The target was the DUF433 domain-containing protein from Fimbriimonas ginsengisoli.

Target sequence: MGGVPCVRATRIPVWLLVSFRRQGLADGELLRAYPQLDASDLLAVWSYYAGHSQQIDSQIEAQAAEDLIG

Starting minibinder sequence: MSEENEEEDEEFLREMEQLIKAAFKLLEILLRRKGVKNSSKKKRVKKQMKKLRRAYKKVKEGGSSEEAYEEFLKNIHKLLKILNN

Predicted structure:
Amino acid sequence: MGGVPCVRATRIPVWLLVSFRRQGLADGELLRAYPQLDASDLLAVWSYYAGHSQQIDSQIEAQAAEDLIG
Amino acid sequence: MSEENEEEDEEFLREMEQLIKAAFKLLEILLRRKGVKNSSKKKRVKKQMKKLRRAYKKVKEGGSSEEAYEEFLKNIHKLLKILNN
């Protein structure tokens, strides 16, 4: 699975949803784009992020830094 | 050849296509909301969008490779970084 946390039974990475949220996207916008998710799935994602924020933040920063160095 | 393997590959591609389409939809919303005015930033966004489309084509043509999907996600991440600035 690539080693990053994903939403239950999907291949949607938690870091991706957190990144979209950081850009200002609301839960409703995310749910409309990902119809297989519901509000409880997003709540689980935000709860997971709150408990693992350093890991998820590092995943977000590491992927961006790779391009800047290259 | 096992029909189960082919069905799993097709299911994987369908899931990947849905995830990719959702990502493009969200990116389109962000691009409209951000109202990118800087011509240099516009060029970077257009260039990165082309990379995303090429990565998506690889996922569709290359089958169900997780490496191709991870490369697509890496390109989305780069685009989001550009928009964050």
């Amino acid at each position: 699975m690539g080693g990053v946390p994903c939403v239950r039974a999907t291949r949607i990475p938690v870091w991706l949803l957190v990144s979209f949220r950081r850009q200002g996207l609301a839960d409703g916008e995310l749910l409309r784009a990902y119809p297989q998710l519901d509000a409880s799935d997003l709540l689980a994602v935000w709860s997971y992020y709150a408990g693992h924020s350093q890991q998820i933040d590092s995943q977000i920063e590491a992927q961006a830094a790779e391009d800047l160095i290259g | 050849m096992s029909e189960e393997n082919e069905e799993e590959d097709e299911e994987f591609l369908r899931e990947m296509e849905q995830l990719i389409k959702a990502a493009f939809k969200l990116l389109e919303i962000l691009l409209r909301r951000k109202g990118v005015k800087n011509s240099s930033k516009k060029k970077r966004v257009k260039k990165q969008m082309k990379k995303l489309r090429r990565a998506y084509k690889k996922v569709k043509e290359g089958g169900s490779s997780e490496e191709a999907y991870e490369e697509f996600l890496k390109n989305i991440h780069k685009l989001l970084k550009i928009l964050n600035n």

All structures and binding outcomes described here came from computation, and none was measured.

The first variant combined L30F, I76W and H77L. Binder Leu30 had rested against target Phe20, Gln23 and Leu25, and Ile76 had grazed Leu16. Binder His77 had contacted Trp15, Ile60, Gln63 and Ala64, hydrogen-bonding to the backbone of Ile60 and Ala64. Predicted affinity was far lower, and the starting design remained the current lead. No reliable binding pose emerged. The bulkier side chains at 30 and 76 may have crowded the interface, but no substitution was tested separately.

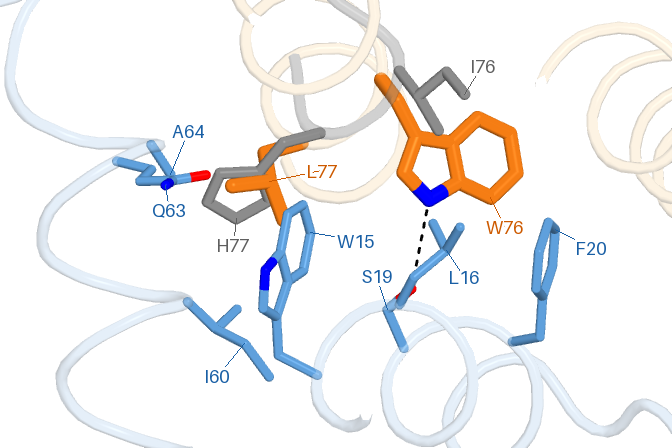
H77L and I76W near target Trp15, Leu16, Phe20 and Gln63, with old side chains gray, new ones orange and target residues blue. In every panel, a dashed line is a polar contact in that particular model; only those that persist from model to model count as bonds in the text.

Next came I29E, R33E and K78L. Binder Ile29 had brushed target Leu25 and Glu29, Arg33 had formed a salt bridge with Glu29 and a hydrogen bond to the Gly24 backbone, and Lys78 had leaned on Asp67. The calculation disfavored the variant, and it was dropped. Its placement on the target was uncertain, but new carboxylates beside target Glu29 plausibly turned attraction into repulsion.

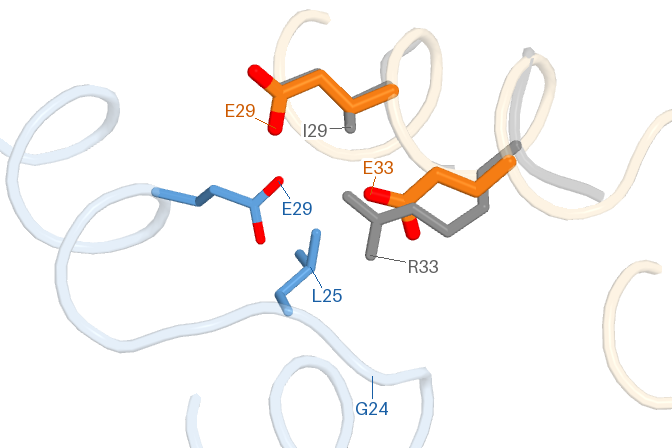
R33E and I29E beside target Gly24, Leu25 and Glu29.

M16G, L73Y and K78L were tried together. Binder Met16 had just reached target Arg11, Leu73 had lain against Pro13 and Trp15, and Lys78 had met Asp67. Predicted affinity was about the same, so the current lead stayed. Gly16 remained marginal, Tyr73 exchanged Trp15 for Leu16, and Leu78 found no lasting partner. Binder Tyr69 lost its hydrogen bond to Arg11, and Leu80 let go of Gln23. The contacts did not explain why these losses cost so little.

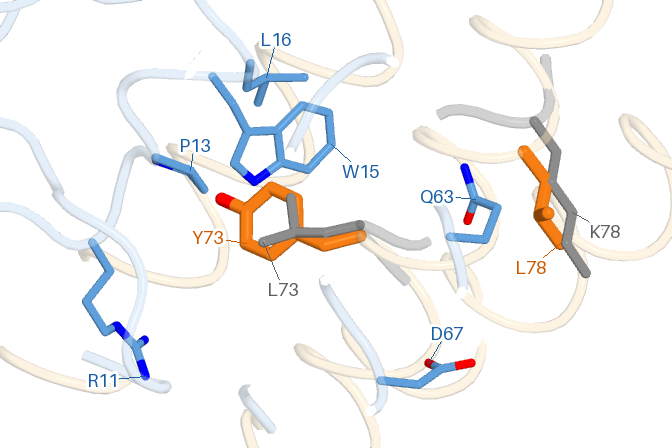
L73Y and K78L with target Pro13, Trp15, Leu16 and Asp67.

Another variant carried L30M, E66A and L73F. Binder Leu30 had covered target Phe20, Gln23 and Leu25, binder Glu66 had paired with Arg11, and Leu73 had touched Pro13 and Trp15. The set was predicted to weaken binding and was discarded. Without a dependable pose the cause stayed open, though the removed salt bridge and a poorer fit at either leucine site were candidates.

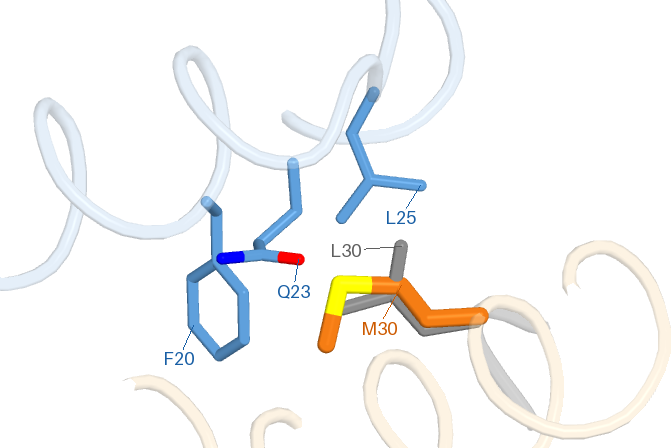
L30M beside target Phe20, Gln23 and Leu25.

I76M, H77S and K78N altered adjacent residues of the binder's third helix. Ile76 had skimmed target Leu16, His77 had engaged Trp15, Ile60, Gln63 and Ala64, and Lys78 had touched Asp67. Predicted binding was essentially unchanged, and the variant was not kept. Ser77 still met Trp15 and Gln63, while Met76 only brushed Leu16 and Phe20, and Asn78 only brushed Gln63 and Asp67. The histidine's hydrogen bonds therefore seemed dispensable.

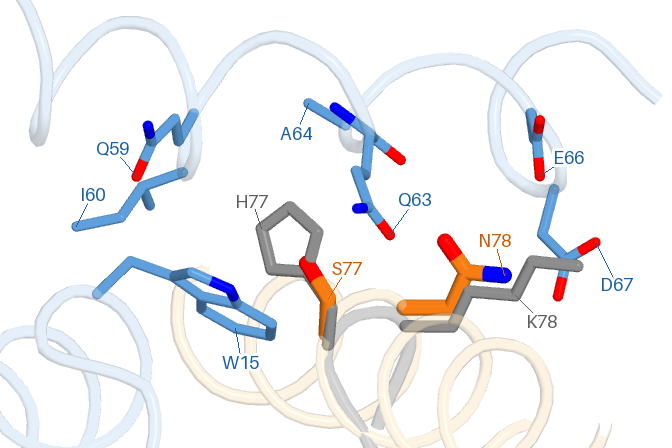
H77S and K78N near target Trp15, Gln63, Ala64 and Asp67.

Y69F removed the hydroxyl from binder Tyr69, which had lain against target Arg11 and hydrogen-bonded to its backbone. The calculation showed no real preference, and tyrosine was retained. Phe69 made only glancing contact with Arg11. The hydrogen bond may have been worth little more than the bonds to water it replaced.

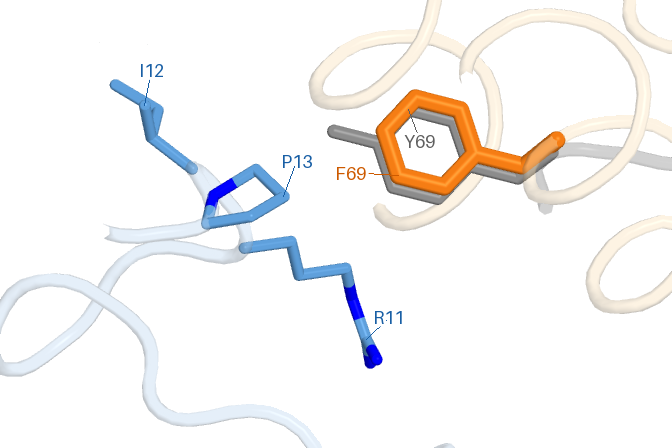
Y69F beside target Arg11, Ile12 and Pro13.

H77A removed the binder ring that had contacted target Trp15 and Gln63 and bonded to the backbone of Ile60 and Ala64. It was predicted to strengthen binding, and this variant became the current lead. Ala77 still fitted against Trp15, Gln63 and Ala64. Binder Lys78 shifted its packing from Asp67 to Ala64, Leu80 reached Ser19, and Asn84 hydrogen-bonded to Gln23. A small, helix-favoring residue probably let the third helix settle better. Serine is also small but less suited to helices, which could fit its neutral result in combination.

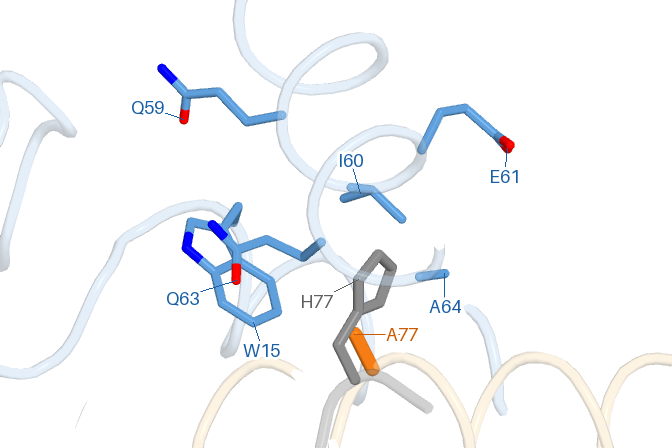
H77A among target Trp15, Ile60, Gln63 and Ala64.

A23T enlarged binder Ala23, a first-helix residue in faint contact with target Phe20 and Tyr34. Predicted affinity held level, and alanine stayed. Thr23 pressed against Phe20 and hydrogen-bonded to Tyr34, but binder Leu26 lost contact with target Leu30, so gain and loss may have cancelled.

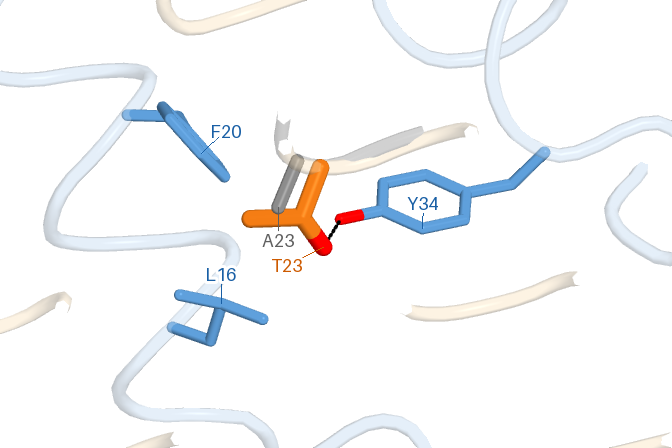
A23T with target Leu16, Phe20 and Tyr34.

A22G, Q48Y and K78R changed a position in each binder helix. Ala22 had sat against target Ala33 and Tyr34, Gln48 had lacked a consistent partner, and Lys78 had touched Ala64 while forming a salt bridge with Asp67. The calculation favored the variant, making it the current lead. Gly22 kept only light contact, Tyr48 made none that persisted, and Arg78 stayed on Ala64 and hydrogen-bonded to the Ala65 backbone.

The backbones of binder Leu19 and Ala23 now hydrogen-bonded to target Tyr34, and Leu19 reached Leu16. In exchange, Leu19 and Leu26 stopped packing against Tyr34, and Asn84 lost its bond to Gln23. Removing the methyl group at 22 may have let Tyr34 approach the helix backbone, although the credit could not be divided among the substitutions.

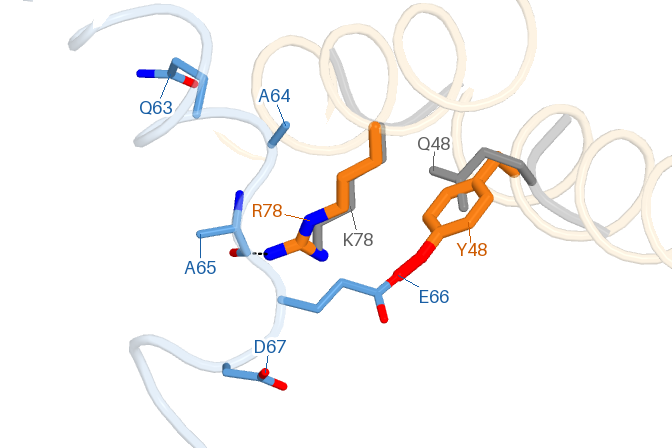
K78R and Q48Y with target Ala64, Ala65, Glu66 and Asp67.

L19I, A23M and K25D followed. Binder Leu19 had contacted target Ile12 and Leu16, Ala23 had met Phe20, and Lys25 had rested on Ala33. Predicted affinity was lower, and the current lead stood. Ile19 touched Arg11, Ile12 and Tyr34, Met23 spanned Leu16 and Phe20, and the backbone bonds to Tyr34 survived, but Asp25 lost Ala33. That loss, or crowding by methionine, could have been responsible.

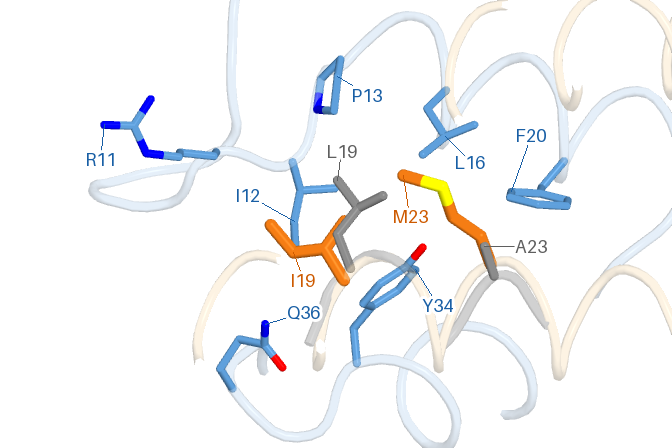
L19I and A23M near target Ile12, Leu16, Phe20 and Tyr34.

G22D put a carboxylate where binder Gly22 had lightly touched target Ala33 and Tyr34. It was predicted to diminish binding and was rejected. Asp22 contacted both more fully, Leu19 and Leu26 again packed against Tyr34, and Leu19 swapped Leu16 for Arg11. However, the backbone hydrogen bonds from binder positions 19 and 23 to Tyr34 vanished. Since they had also been absent with alanine at 22, a side chain here probably obstructed them. Partly burying a charge may have added to the cost.

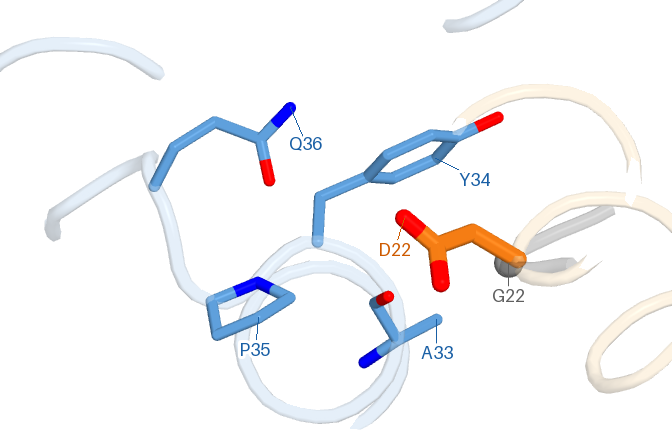
G22D beside target Ala33 and Tyr34.

F12Y added a hydroxyl to binder Phe12, whose ring had lain against target Arg11. Modelled binding hardly moved, and the substitution was not adopted. Tyr12 made the same contact, suggesting that the hydroxyl found nothing useful to do.

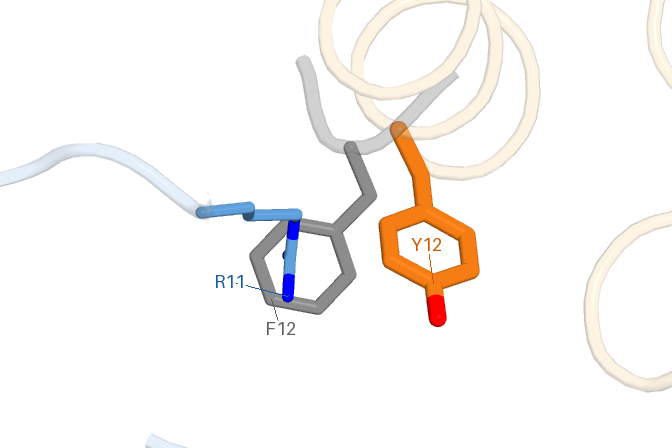
F12Y next to target Arg11.

Q18K, L19V and Y69F came as a set. Binder Gln18 had grazed target Tyr34 and Gln36, Leu19 had contacted Ile12 and Leu16, and Tyr69 had bonded to the Arg11 backbone. The set was predicted to boost binding and was carried forward. Lys18 stayed peripheral, Val19 nestled against Arg11 and Ile12 while keeping the backbone bond to Tyr34, and Phe69 brushed Arg11. Binder Leu73 gained Pro13, while Glu15 lost its salt bridge to Arg11. Y69F alone had been neutral in the starting design, so the compact valine or the added positive charge seemed likelier contributors, though neither was isolated.

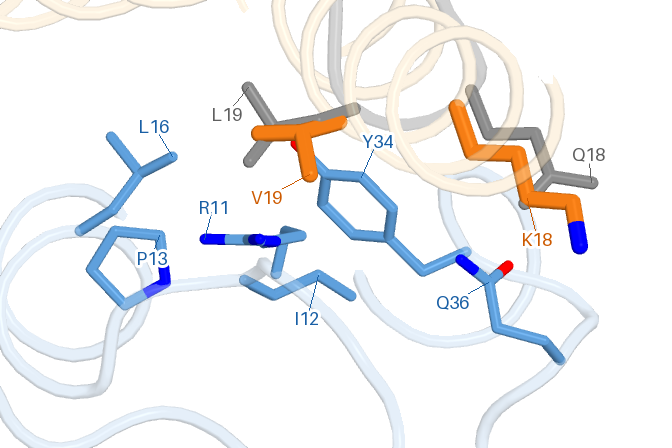
L19V and Q18K with target Arg11, Ile12, Tyr34 and Gln36.

F12Q replaced the binder's Phe12 ring, still resting on target Arg11, with an amide. Predicted affinity was higher, and the variant became the current lead. Gln12 hydrogen-bonded to Arg11, which also regained a salt bridge with binder Glu66 and made firmer contact with Phe69. A flexible hydrogen-bond acceptor apparently positioned this arginine better than either aromatic ring had.

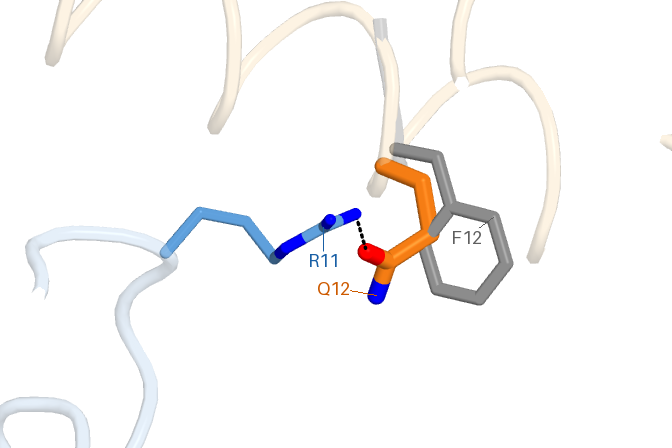
F12Q next to target Arg11.

K43R changed binder Lys43, a second-helix residue with no regular target contact. The calculation was indifferent, and lysine was kept. Arg43 also stayed clear of the target, which probably explained the result, although binder Arg44 lost its salt bridge to target Glu66.

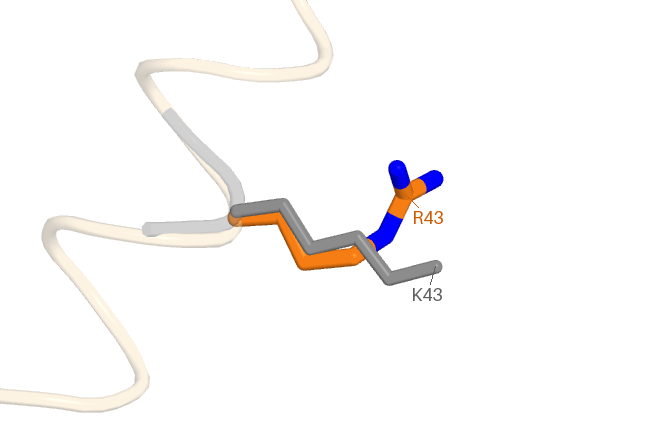
K43R, with no target residue near enough to draw.

E10R reversed the charge of binder Glu10, which had no stable partner on the target. Predicted affinity was much the same, and the current lead was retained. Arg10 found no partner either, so charge at this site seemed to matter little.

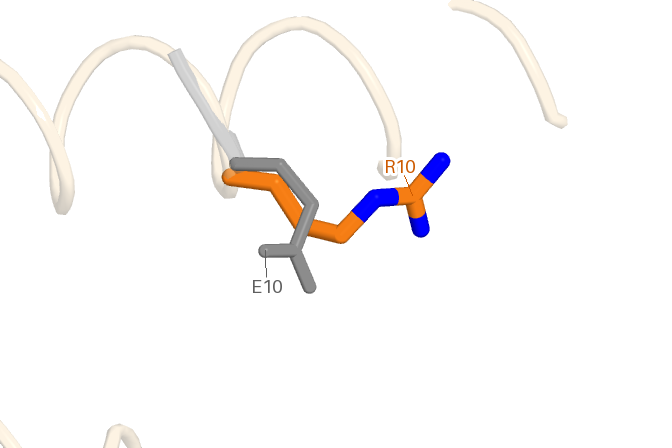
E10R, with no target residue within drawing range.

The best design overall carried F12Q, Q18K, L19V, A22G, Q48Y, Y69F, H77A and K78R. The calculation strongly favored it over the start, and its interface was predicted with confidence.

Final sequence: MSEENEEEDEEQLREMEKVIKGAFKLLEILLRRKGVKNSSKKKRVKKYMKKLRRAYKKVKEGGSSEEAFEEFLKNIARLLKILNN

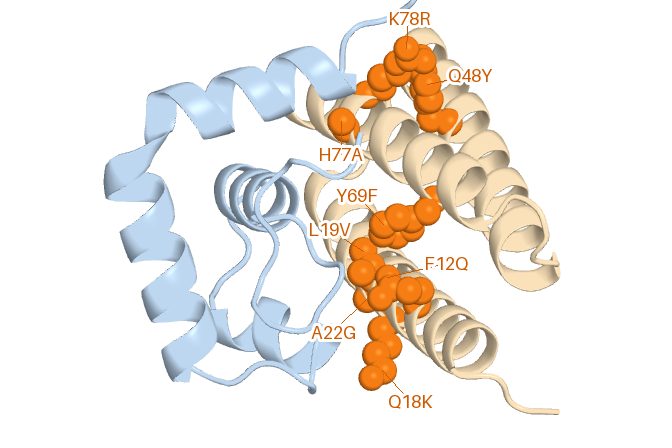
The final complex, with the target pale blue, the binder pale orange and side chains that differ from the start as orange spheres.

Taken together, the predictions favored small residues where the binder's helices ran close to the target. Ala77 suited the surface formed by target Trp15, Gln63 and Ala64, and Gly22 appeared to give target Tyr34 access to the backbone of Val19 and Ala23. Nonpolar side chains carried the center: binder Leu26 and Leu30 on target Phe20 and Leu25, Ile76 and Leu80 on Phe20, Leu73 on Pro13 and Trp15, and Val19 on Ile12.

At the edges, the favored design supplied polar partners: binder Gln12 and Glu66 for target Arg11, Arg33 for target Glu29, Lys34 for target Gln23, Arg78 for the target's Ala65 backbone, and Arg44 and Tyr48 for target Glu66. The predictions argued most directly against aspartate at binder position 22. On the evidence of combined substitutions only, they also discouraged acidic residues at 25, 29 and 33, extra bulk at 23 and 76, and replacing binder Leu30 or Glu66.